# Designing an antibody Fv against a DNA ligase

The target is DNA ligase from Daejeonella sp.

Target sequence: MEGKTFLFTGTLTLFTRDEAEEIVEKNGGRNISGVSKNLNYLVVGEKAGSKLKKAKEIGTITIINEEEFMKLVN

Starting Fv, numbered sequentially along each chain: VH: QVQLVQSGAEVVKPGASVKVSCKASGYGVEYFRLHWVRQAPGQGLEWIGSIFPLNGKTNYAQKFQGRATLTVDTSISTAYMELSRLRSDDTAVYYCTRPSQTRGVFFYVWGKGTTVTVSS VL: DIVMTQTPLSLSVTPGQPASISCKSSQSLLESDADLFFSWYLQKPGQSPQSLIYKASNRASGVPDRFSGSGSGTDFTLKISRVEAEDVGVYYCGQSTPLWATFGSGTKVEIK

All structures and binding outcomes here are computer predictions, not measurements.

## The heavy-chain loops and CDR-L3

Design 1. What follows from combining heavy R33E and L54T?

Prediction: The modelled interface deteriorates sharply. In the starting design, heavy R33 in CDR-H1 forms a salt bridge with target E19, and heavy L54 in CDR-H2 rests against target E22, I23 and K26. The variant cannot be placed reliably. Glutamate facing glutamate plausibly causes repulsion, but the effects of the two changes cannot be separated. The starting Fv remains the working design.

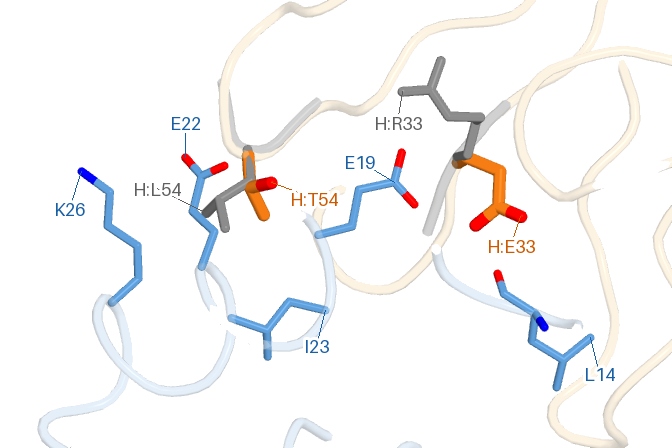
Heavy R33E and L54T, overlaid on the earlier pose near target E19, E22, I23 and K26, with old side chains gray, new ones orange and target residues blue. Here and below, any dashes link polar atoms that lie close in one sampled model; the text counts only contacts that most of the models share.

Design 2. How does light L99F, in CDR-L3, fare?

Prediction: It is predicted to impair binding. Both leucine and phenylalanine lie against target T16, so the contacts do not explain the difference. The working design keeps leucine.

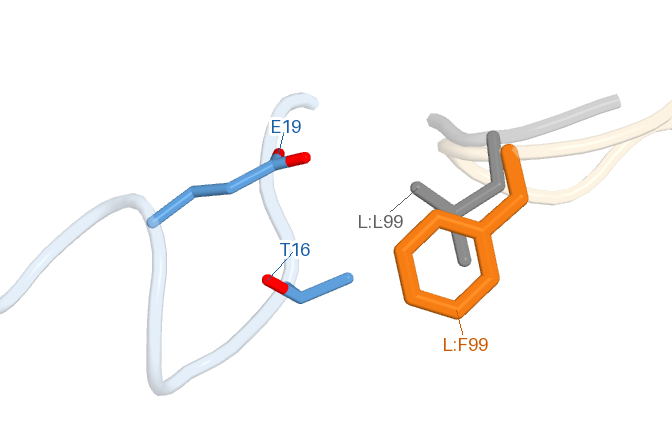
Light L99F with target T16 and E19.

Design 3. What does heavy G104Q do in CDR-H3?

Prediction: Modelled binding is greatly impaired. Glycine only grazes target L14, whereas glutamine meets target E67 and hydrogen-bonds to it. Contacts appear elsewhere with target L14 and F15, but heavy F32 leaves target M70, and light L36 leaves target T11 and K47. Making room for a side chain may shift the Fv at a cost the new bond cannot repay.

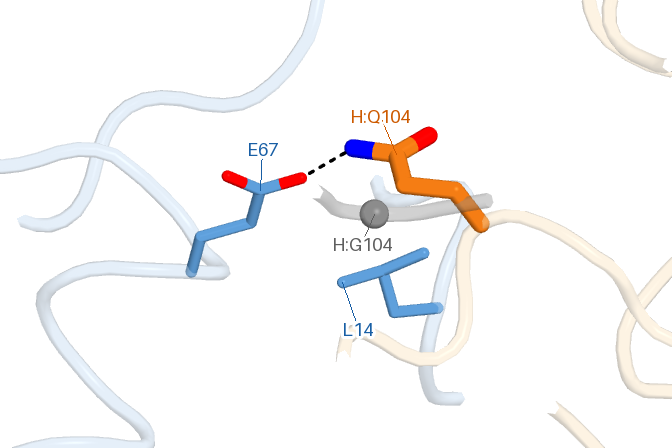
Heavy G104Q with target L14 and E67.

Design 4. What happens when heavy Y31D is paired with heavy R103G?

Prediction: The pair is predicted to impair binding. Heavy Y31 lies against target I23 and V73 and hydrogen-bonds to target N27, while the short, charged aspartate hardly reaches the surface. At heavy 103, a backbone hydrogen bond to target E67 disappears. A new salt bridge between heavy E30 and target K26 apparently fails to compensate, and either change could be responsible.

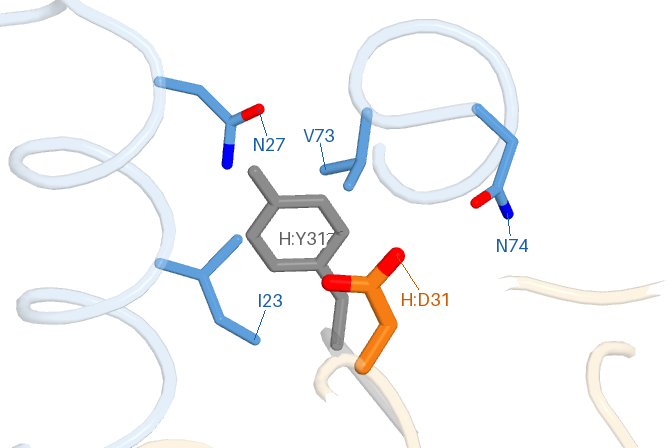
Heavy Y31D with target I23, N27, V73 and N74.

Design 5. How does the interface respond to heavy L54K?

Prediction: It deteriorates in the model. Lysine holds none of leucine's contacts with target E22, I23 and K26, and neighbouring heavy N55 no longer nestles against target E22. Leucine probably suits the nonpolar patch formed by the isoleucine and the carbon stems of its charged neighbours. Lysine may prefer solvent, especially near target K26.

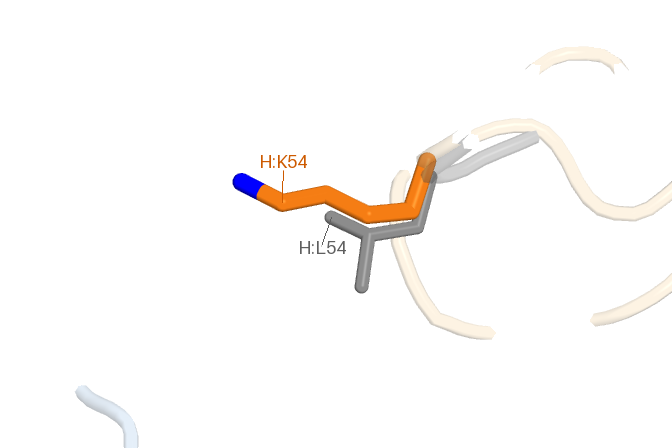
Heavy L54K, with the old binder overlaid on the new pose and no target residue near enough to draw.

Design 6. And heavy L54P, at the same position?

Prediction: This change is predicted to impair binding severely. No dependable pose emerges, so its contacts are unknown. Proline lacks leucine's reach and restricts the backbone, which could distort CDR-H2. The working design is still the starting Fv.

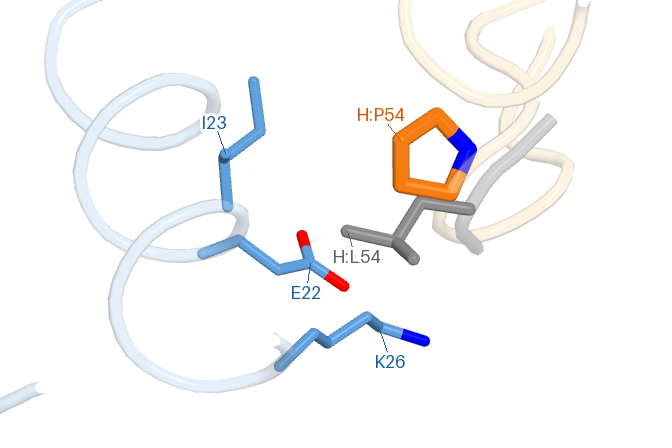
Heavy L54P with target E22, I23 and K26.

## Contacts with the target helices

Design 7. What is the effect of heavy Q101M together with heavy R103P?

Prediction: The modelled interface improves. Heavy Q101 only skims the target, while methionine settles against target M70 and K71, a reasonable match for a flexible nonpolar side chain. Proline trades the backbone hydrogen bond to target E67 for contact with target E66, and may stiffen CDR-H3. Heavy F52 and F106 gain contacts with target F15 and T13 respectively, while light P98 loses target L14. Neither change can be credited alone, and both enter the working design.

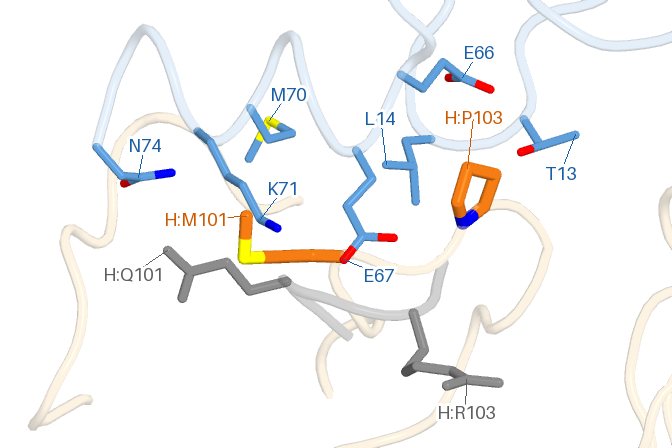
Heavy Q101M and R103P near target E66, E67, M70 and K71, with the old binder overlaid on the new pose.

Design 8. How does heavy L54Q fare on this background?

Prediction: Binding is expected to be impaired. Glutamine retains contact with target K26 but gives up E22 and I23, and heavy N55 again loses its close fit to target E22. A polar tip seems a poor substitute for leucine's nonpolar branches, and the change is dropped.

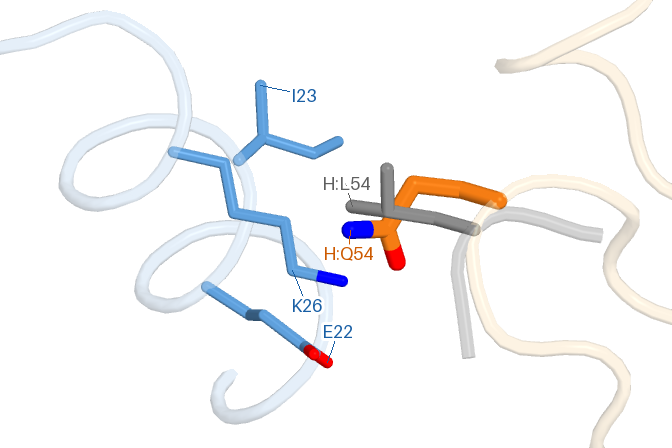
Heavy L54Q with target E22, I23 and K26.

Design 9. What does heavy R33G do?

Prediction: The modelled interface deteriorates markedly. The salt bridge to target E19 vanishes, and glycine makes no lasting contact. CDR-L1 contacts also rearrange: light S32 and D33 lose hydrogen bonds to target K47 and T11 respectively, while light D35 gains one to target T11. This single change suggests that the arginine helps position the whole Fv, and it is kept.

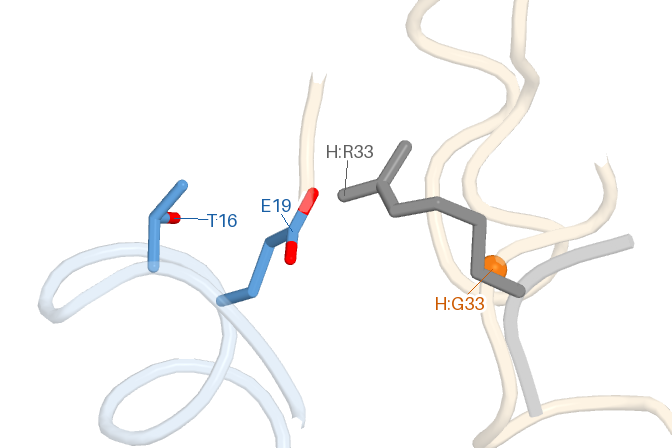
Heavy R33G with target T16 and E19.

Design 10. What comes of heavy Y31N?

Prediction: It is predicted to improve binding. Asparagine keeps the contact with target I23, gives up target V73, and hydrogen-bonds to target N74 instead of N27. The aromatic ring thus appears dispensable. A neutral amide can donate a hydrogen bond and may fit better than the aspartate of design 4, although that design carries a second change. Heavy N31 joins the working design.

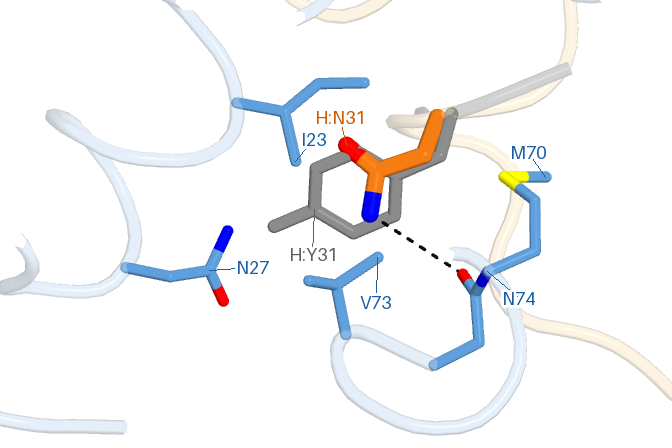
Heavy Y31N with target I23, N27, V73 and N74.

## CDR-H3 and the CDR-H2 contact with target E22

Design 11. How does heavy P103D affect the complex?

Prediction: The computed interface deteriorates. Proline sits against target E66, whereas aspartate only brushes target E67. Heavy N31 and M101 gain contacts, but heavy G104 loses the backbone hydrogen bond it makes to target T13 in the working design. Heavy F106 also leaves that threonine, and light D33 loses its bond to target T11. An acid beside two target glutamates is probably unfavorable, and the loop may loosen. Proline stays.

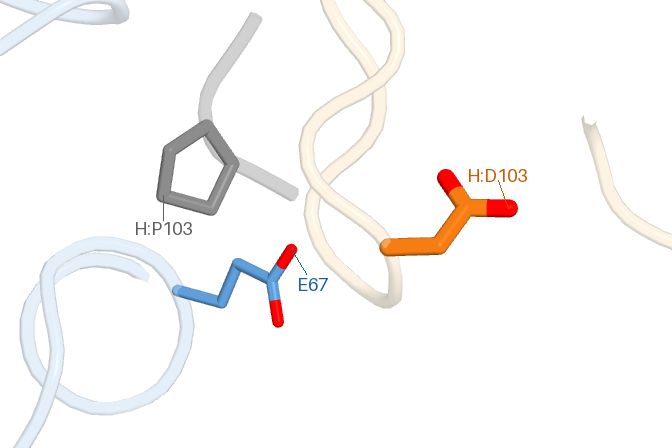
Heavy P103D near target E67, with the old binder overlaid on the new pose.

Design 12. What follows from heavy F106P?

Prediction: Modelled binding improves. The contacts do not explain it: phenylalanine touches target T13, proline has no persistent target contact, and light P98 also loses target T13. Proline might favor a useful CDR-H3 shape, but that is conjecture. The change is carried into the working design.

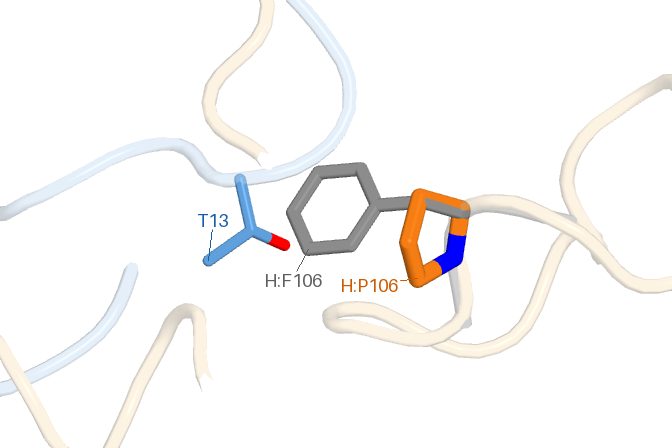
Heavy F106P with target T13.

Design 13. What happens with heavy N55Y?

Prediction: A large deterioration appears in the modelled interface. Asparagine both touches target E22 and hydrogen-bonds to it, while tyrosine keeps the contact without the bond. A salt bridge between light D35 and target K47 is also lost. The compact amide probably places a donor at the carboxylate in a way the longer tyrosine cannot, and it is retained.

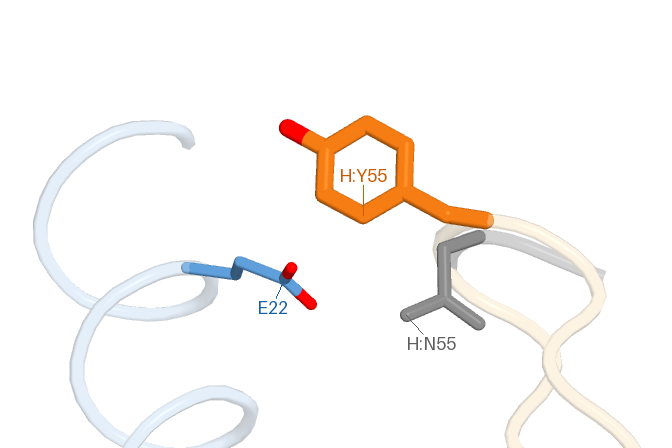
Heavy N55Y with target E22.

Design 14. How does heavy G104S fare?

Prediction: Serine is predicted to impair binding strongly. It contacts target L14 and E67 and forms backbone and side-chain hydrogen bonds with the latter. However, glycine's backbone bond to target T13 is lost, and heavy P103 leaves target E66. As with glutamine, new bonding to target E67 accompanies a much poorer result, suggesting that the loop needs glycine's small size or backbone freedom.

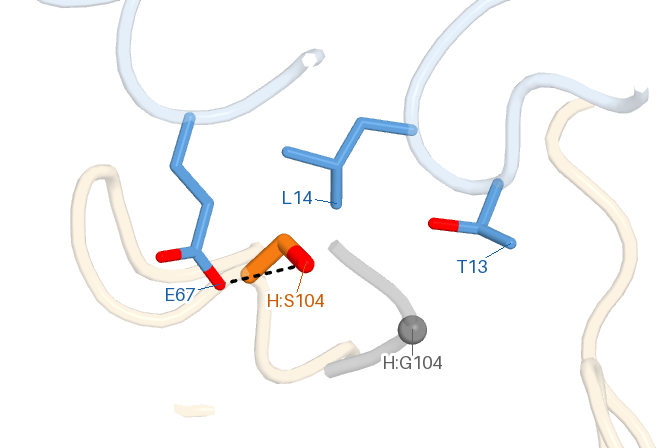
Heavy G104S near target T13, L14 and E67, with the old binder overlaid on the new pose.

Design 15. What do heavy N55S and S100G do together?

Prediction: They impair binding in the model. Serine at heavy 55 scarcely reaches target E22 and lacks asparagine's hydrogen bond. Heavy 100 has only marginal contact with target L14 before and after, and light P98 regains target T13. The lost bond echoes design 13, but extra flexibility from glycine could also contribute. Neither change is kept.

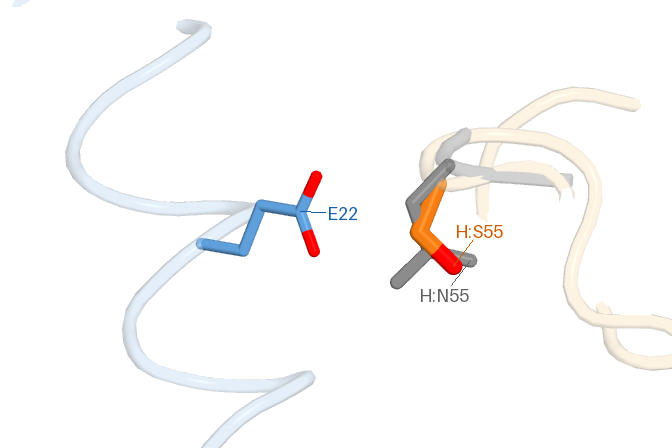
Heavy N55S with target E22.

## The whole interface

The best overall is design 12, which carries heavy Y31N, Q101M, R103P and F106P. Its interface is modelled with confidence, and its predicted binding is far better than that of the starting Fv.

Final sequence: VH: QVQLVQSGAEVVKPGASVKVSCKASGYGVENFRLHWVRQAPGQGLEWIGSIFPLNGKTNYAQKFQGRATLTVDTSISTAYMELSRLRSDDTAVYYCTRPSMTPGVPFYVWGKGTTVTVSS VL: DIVMTQTPLSLSVTPGQPASISCKSSQSLLESDADLFFSWYLQKPGQSPQSLIYKASNRASGVPDRFSGSGSGTDFTLKISRVEAEDVGVYYCGQSTPLWATFGSGTKVEIK

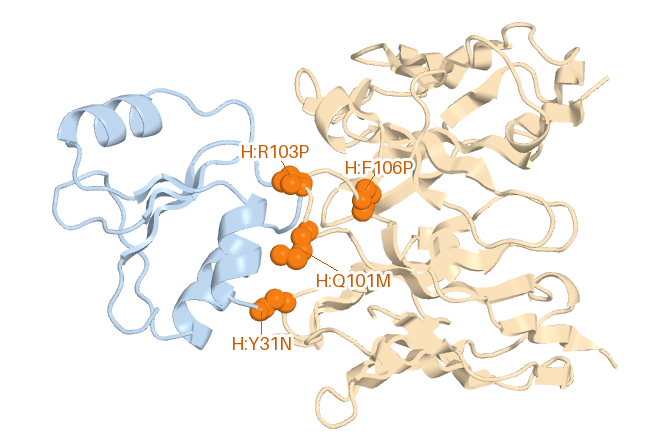
The final complex, with the target pale blue, the binder pale orange and side chains that differ from the start shown as orange spheres.

Along the target helix from E19 to K26, the predictions favor arginine at heavy 33 for the salt bridge, nonpolar leucine at heavy 54, and asparagine at heavy 55 to bond with target E22. Heavy F52 adds aromatic contact with target E19 and I23. At heavy 31, asparagine is preferred to tyrosine and spans target I23 and N74.

Along the target helix from E66 to K71, they favor methionine at heavy 101 with proline at heavy 103, tested as a pair, while heavy F32 meets target M70. CDR-H3 also does best with glycine at heavy 104 and proline at heavy 106, perhaps because of loop shape.

The light chain covers the target's loops. Light D33 and D35 pair with target K47, light K55 pairs with target E46, and light L36, F37 and P98 supply nonpolar contact around target T11 to F15, although none of these positions is varied. Against target T16, leucine at light 99 is preferred to phenylalanine.

The predictions argue against removing the arginine at heavy 33, placing lysine, glutamine or proline at heavy 54, losing the hydrogen bond at heavy 55, or putting aspartate at heavy 103. They also disfavor a side chain at heavy 104, even one that makes new hydrogen bonds.